# Fitting a nanobody to phosphoglycerate mutase

How does a flexible loop settle onto a surface that mixes charged, polar and aromatic groups? Covering nonpolar atoms pays, but any charge stripped of water needs a suitable partner. That is the problem posed by this site on the 2,3-diphosphoglycerate-dependent phosphoglycerate mutase from Tissierellia. All structures and binding effects here are inferred by computation, not observed.

The target sequence: MCRLILIRHEMSVGNLTHTFAGKEVKLATIGKLRTKNTRREFNKLKLKNPIFIASEYKRAQETAKYVLQKKYYEKLRVTKYVNEIDFGDLVGRTFKENIEHYGESLNEWMLGPDRTAPPSGESFQNAFKRVKIFLDKIKLYEGDIVVFTHEGFIQLVLGYENKKIKTQKIKNGKIKIVNIR

The starting nanobody: QVQLQESGGGLVQAGGSLKLSCTASGLPDYVGAMGWFRQIARKKREFVASINLETGDTNYLDSVKGRFIISRDDAKNTLYLQMNSLKPEDTAVYYCAAFLSFGSDNSPFAINYWGQGTQVTVSS

Predicted starting complex, target first:
């Protein structure tokens, strides 16, 4: 049986500045400190044949660095399939700056992000396609898949069976466990 | 359960003012902004104004900028839209909305909760 263990990265500089954060945005100082709480909760888990995965985003990999024992971190695999929802050209700006820059052209996306992508980004339907690829790759694994990832990805996984993103708060550093059948 | 209840709509002459209210209950902590959309007859809903619940930053549709003022009373969980210098083109159903943070590394921008709407009619 495959047990999927999803860990949202700790607080990033992008969280503090309220910007759409790109791949290179790092943990904030407070986020680094809070990883010890995440590590404590993670160490309560009894892992079976664990595989460790992180998104391509630096903040997810930094969270893995502070949470995992060195022997596990050295085996960390990186994949685009567990990345945060891609916000494309909105990256680098706050919501206010994007409204000022794009104006009414963002209206369609704000009303229907399920089918409409931000410029150069992905809709939720597009993101579900890569979630499917990821879940198909792991579903026959006998053991634990530990993933350092993002709130959007976790929400997509939780909503996958209904093909609708699950709007549930996943706090920074939170661990969610999903059994794959 | 999230509930958004609008009030304050009605009939007003061009040049007049109205103040819309939206009382919110059950807002989860992942709601990062609130705002107003409007639906002009036979058109899609369009963004009117928003306020970030953490920073207080406001945003406005260009055509209402300087005439409309969004504000919030945190103690009453109430969102307001003061609409001044109203024009017949402002005639619409106005909806209160809560903006969710998807991938909370980013600013809130996806709408998941809507009020029932309140009609604003501006006579010429």

Numbering runs sequentially along each chain, without an antibody scheme. Substitutions are always in the binder, and each variant is built on the best design so far and compared with it.

## CDR1 and the middle of CDR3

We begin with Y30D in CDR1 plus F102V and N106G in CDR3, a combination predicted to strengthen binding. The starting design has no reliable placement on the target. Now D30 rests against target T167, V102 meets target F124, and G106 grazes target H18. Smaller side chains may let the loops settle, though we cannot single one out. All three carry forward.

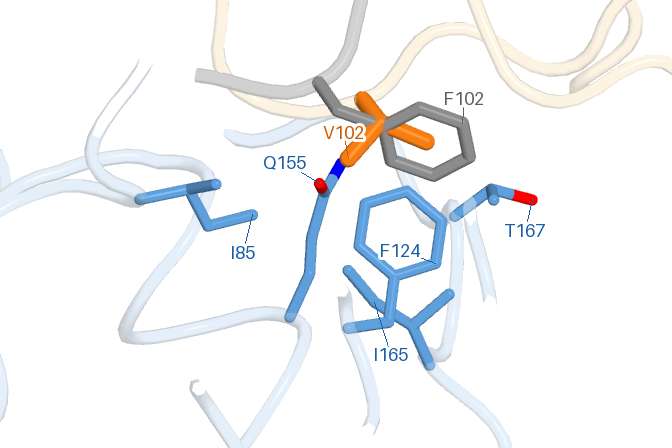
F102V near target F124, I165 and T167, with the old side chain gray, the new one orange and target residues blue. In every panel, a dashed line is a polar contact in that particular model; the description keeps to bonds found in a majority of the models.

Next come G103R and S104V in CDR3, and predicted binding is weaker. The backbone of G103 had hydrogen-bonded to target Q155, while S104 lay against target F20 and F87. The variant has no dependable pose, perhaps because this stretch has little room for larger residues.

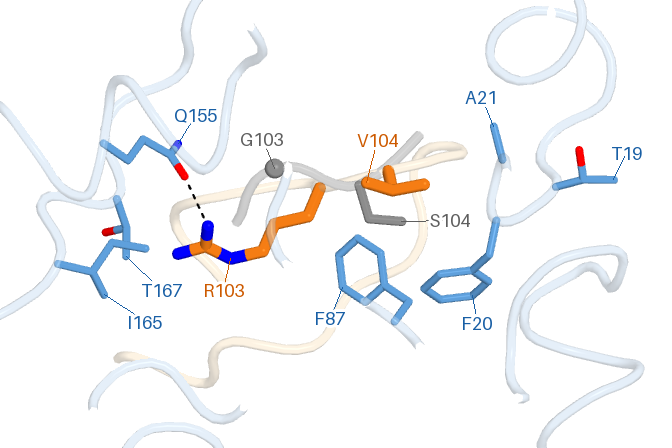
G103R and S104V with target F20, F87 and Q155.

## CDR2 and the far side of CDR3

Combining S50T and N59L in CDR2 with F109L in CDR3 is predicted to weaken binding. Previously, N59 leaned on target F95, S50 skimmed the same ring, and F109 just reached target W109. The variant cannot be placed with confidence, so we cannot apportion the loss.

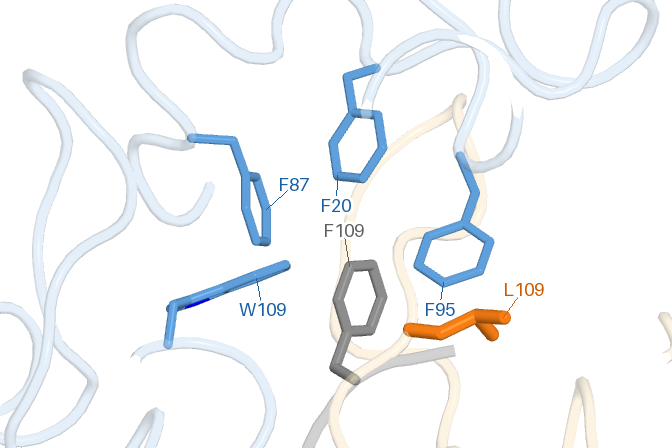
F109L with target F20, F87, F95 and W109.

Pair F109L with E54W in CDR2, and predicted binding again weakens. E54 had only brushed target K169, and no trustworthy pose remains. The shared leucine is a suspect, but it is never tested alone.

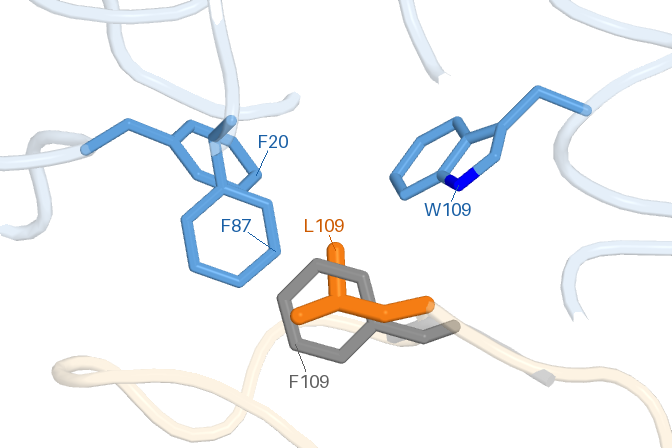
F109L with target F20, F87 and W109.

I111Y, alone in CDR3, is predicted to weaken binding. Isoleucine had sat against target M110, a natural nonpolar pairing. With tyrosine the placement becomes uncertain, suggesting that a long ring with a hydroxyl fits poorly here.

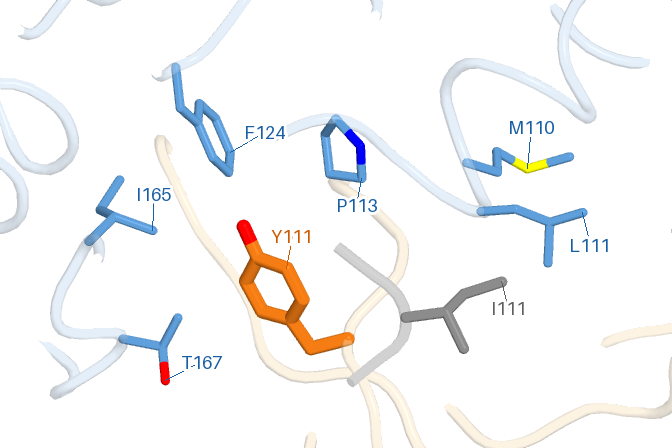
I111Y near target M110, L111 and P113.

## CDR3 along the aromatic surface

With S104I, predicted binding is weaker. Serine touched both F20 and F87 on the target, whereas isoleucine keeps only F20, and the backbone hydrogen bond from binder G103 to target Q155 disappears. Aromatic neighbors might seem to invite a greasy side chain, but this branched one probably displaces the loop.

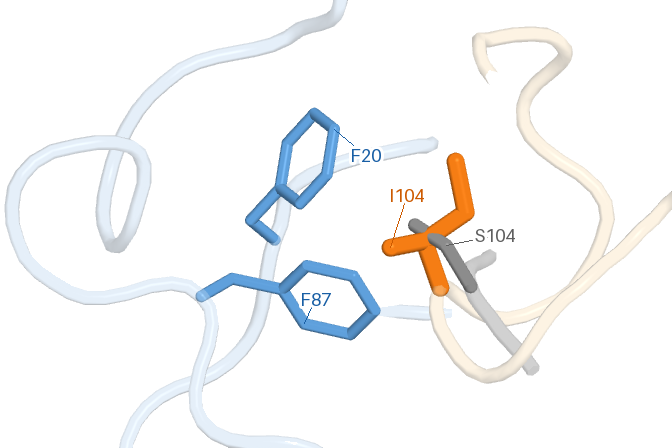
S104I beside target F20 and F87.

For F109D, the prediction is much weaker binding. The phenylalanine made only glancing contact with target W109, yet aspartate leaves no reliable pose. That small contact hardly explains so large a loss. Placing a short, strongly hydrated acid among aromatic rings may be the real cost.

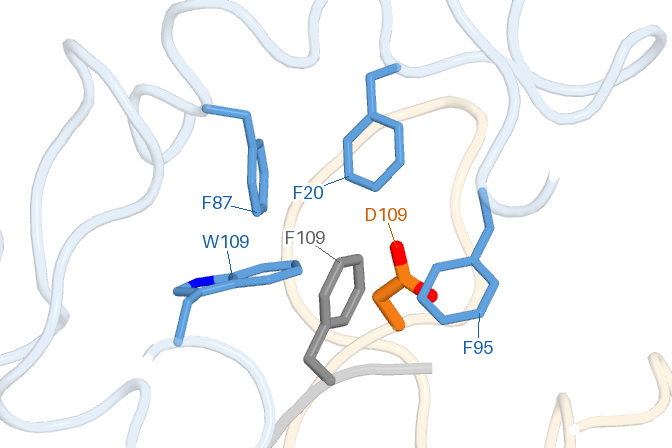
F109D among target F20, F87, F95 and W109.

D105L, P108R and N112T, all in CDR3, are together predicted to weaken binding greatly. D105 had formed a salt bridge with target R8, hydrogen-bonded to N15 and nestled against G14 and N15. Binder P108 lay on target F95, and N112 had no steady partner. The variant's placement is unresolved. Leucine cannot make the acid's polar bonds, but losing the rigid proline could matter too.

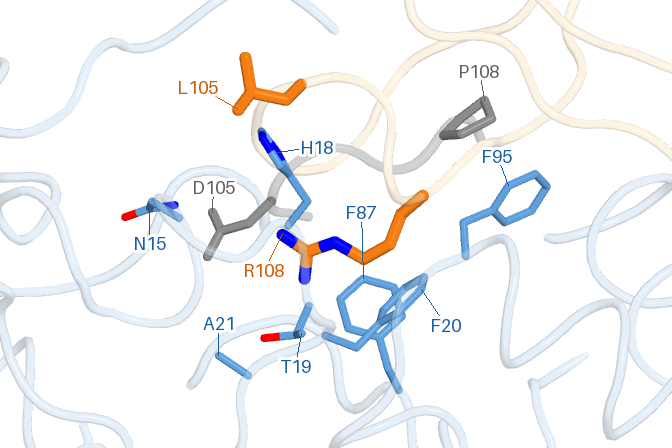
D105L and P108R, laid onto the earlier design's pose, near target N15, F20 and F95.

Now take A110I with N112E: predicted binding is stronger. Alanine touched target F124, and isoleucine reaches P113 as well, while E112 only skims target T167. Elsewhere, binder F99 gains target M110, V102 gains target I165, and framework R45 gains a backbone hydrogen bond with target N107, although the bond from G103 to target Q155 goes. Fuller nonpolar coverage plausibly helps, but neither substitution is isolated. We keep both.

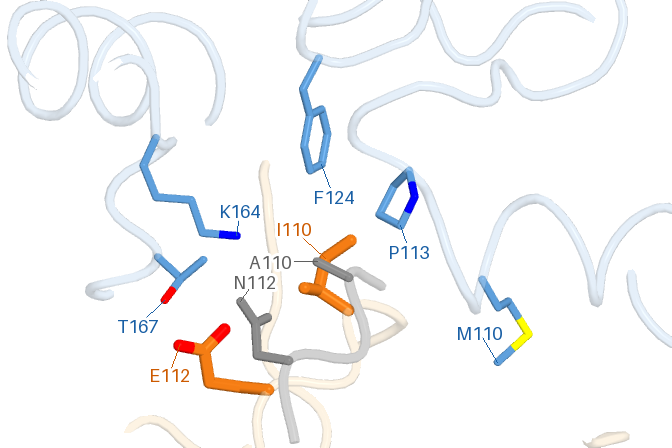
A110I and N112E with target P113, F124 and T167.

S104A together with S107K is predicted to weaken binding. Alanine retains target F20 and F87. Position 107 leaves target F95, its lysine lying along H18, T19 and F20 and hydrogen-bonding to the T19 backbone. Binder F47 gains target M110, but I110 loses target P113, and G103 trades its backbone bond with target E151 for one with Q155. The new contacts may come at the price of a shifted loop.

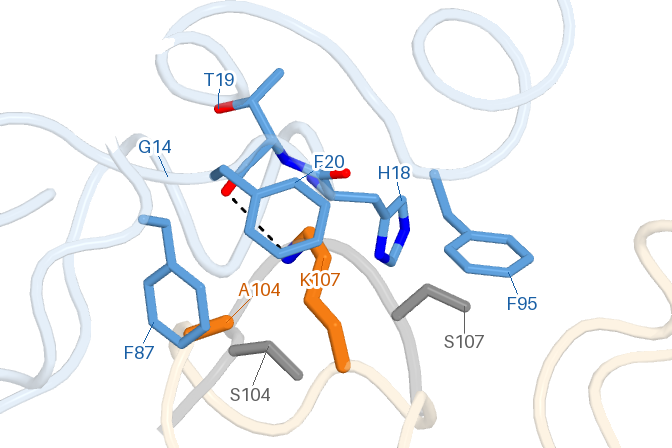
S104A and S107K with target H18, T19, F20 and F87.

## The polar pocket and the flank of CDR3

D105E leaves predicted binding essentially unchanged. Aspartate paired with target R8 and hydrogen-bonded to N15. Glutamate preserves both interactions, adding a salt bridge to target R59 and a hydrogen bond to H9, while binder F99 loses target M110. Either acid seems to suit this pocket, and the best design so far keeps aspartate.

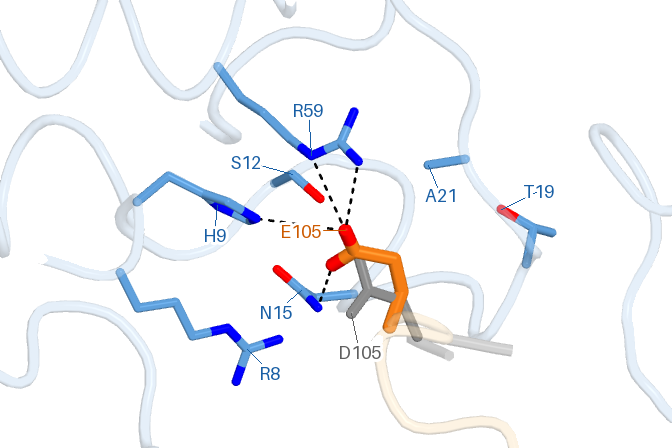
D105E with target R8, H9, N15 and R59.

I111P is predicted to strengthen binding. Proline rests on target M110 just as isoleucine did. Binder D30 gains contact with target K169 and G103 recovers its bond to target Q155, while R45 loses target L111. Since the local partner is unchanged, proline may help by restraining the backbone without tyrosine's bulk. It carries forward.

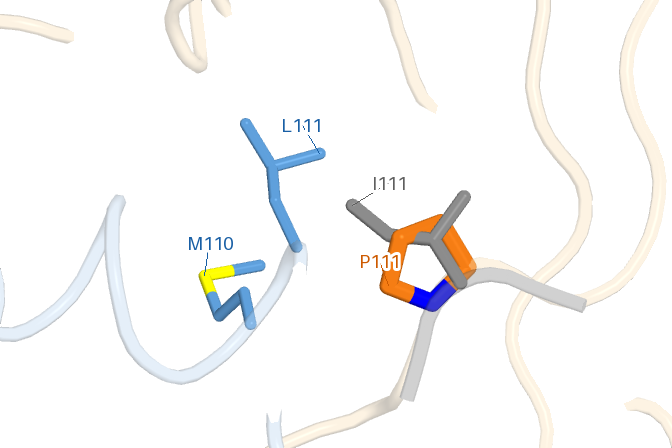
I111P beside target M110 and L111.

With S107G and F109R, predicted binding grows stronger. Serine had rested on target F20, while glycine lightly touches H18, T19, F20 and F95. F109 by now only grazed target F95 and M110, but arginine lies against F95. Binder V102 and I110 both gain target W109, V102 gives up target I165, and S104 gains a backbone hydrogen bond with target E84. Arginine's flat, positive group can suit an aromatic ring, and glycine may ease the turn. Both stay, with the credit undivided.

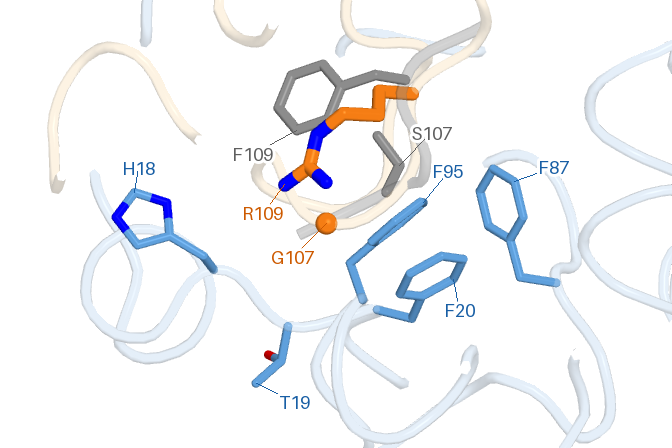
S107G and F109R with target H18, T19, F20 and F95.

## CDR3 beside target E151 and Q155

S101R in CDR3 makes predicted binding far weaker. Serine hydrogen-bonded to target E151 and, through a backbone bond, to Q155. Arginine forms a salt bridge with E151 but also brings positive charge close to target R8 and K169. Binder D30 exchanges its hold on K169 for a hydrogen bond to target T167. Repulsion and crowding probably outweigh the gains, including a new salt bridge from binder E112 to target K164.

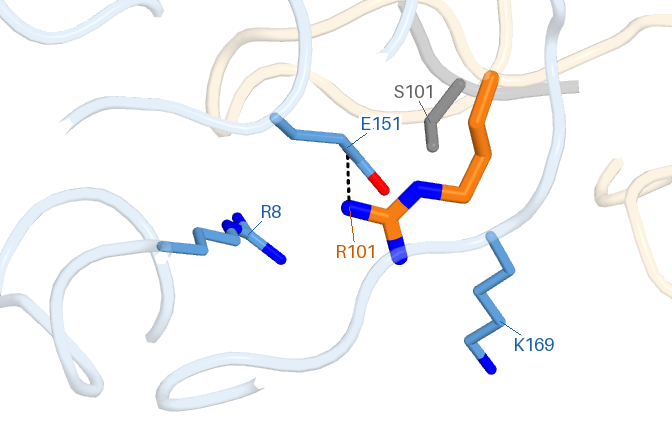
S101R with target R8, E151 and K169.

V102H is predicted to weaken binding sharply. Valine sat against target W109 and F124, whereas histidine contacts T167 instead. Backbone hydrogen bonds vanish between binder S101 and target Q155, S104 and target E84, and D30 and target K169. The larger, polar ring apparently fails to fit valine's niche and disturbs its neighbors.

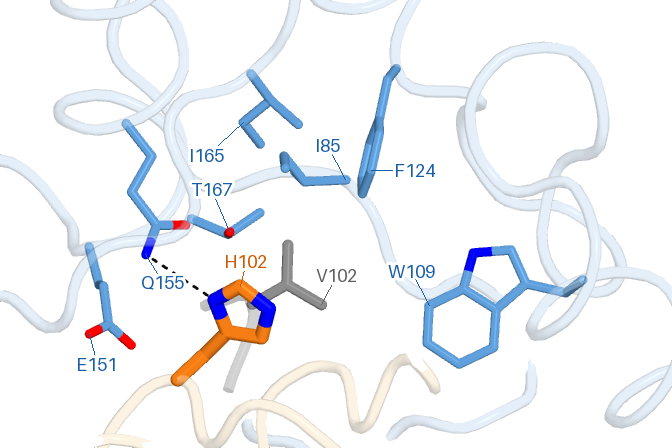
V102H with target W109, F124, Q155 and T167.

## The whole interface

The best design overall carries Y30D, F102V, N106G, S107G, F109R, A110I, I111P and N112E. Its modelled interface is confident, and its predicted binding is far stronger than the start's.

The final sequence: QVQLQESGGGLVQAGGSLKLSCTASGLPDDVGAMGWFRQIARKKREFVASINLETGDTNYLDSVKGRFIISRDDAKNTLYLQMNSLKPEDTAVYYCAAFLSVGSDGGPRIPEYWGQGTQVTVSS

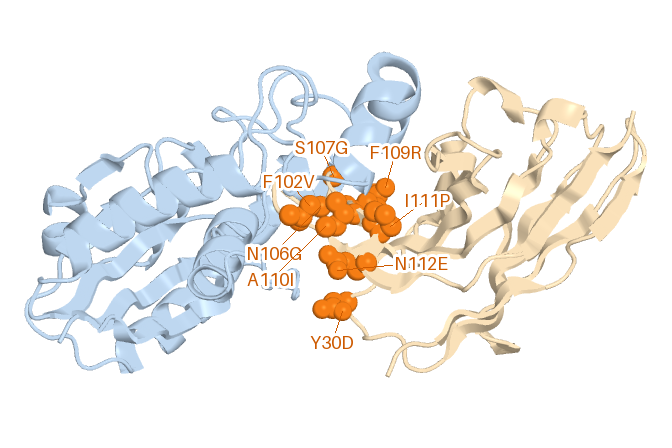
The final complex, with the target pale blue, the binder pale orange and side chains that differ from the start as orange spheres.

So what does this target want? The predictions favor a CDR3 that pairs compact nonpolar residues with well-placed polar ones. V102 and I110 cover target W109 and F124, P108 meets target F20 and F87, and P111 rests on target M110. An acid at binder position 105 suits the pocket around target H9, N15 and R59, while small residues at 101, 103 and 104 allow hydrogen bonds to target E151 and E84. Arginine at 109 against target F95 is favored in company with glycine at 107.

Around this core, binder D30 holds target K169, framework F37 and F47 cover target M110, and framework K44 and K65 pair with target acids, though those framework positions are never varied. The predictions argue against arginine at 101, histidine at 102, branched bulk at 104, aspartate at 109 and tyrosine at 111. Above all, they favor side chains that let the whole loop stay seated, since a new contact can cost more than it brings.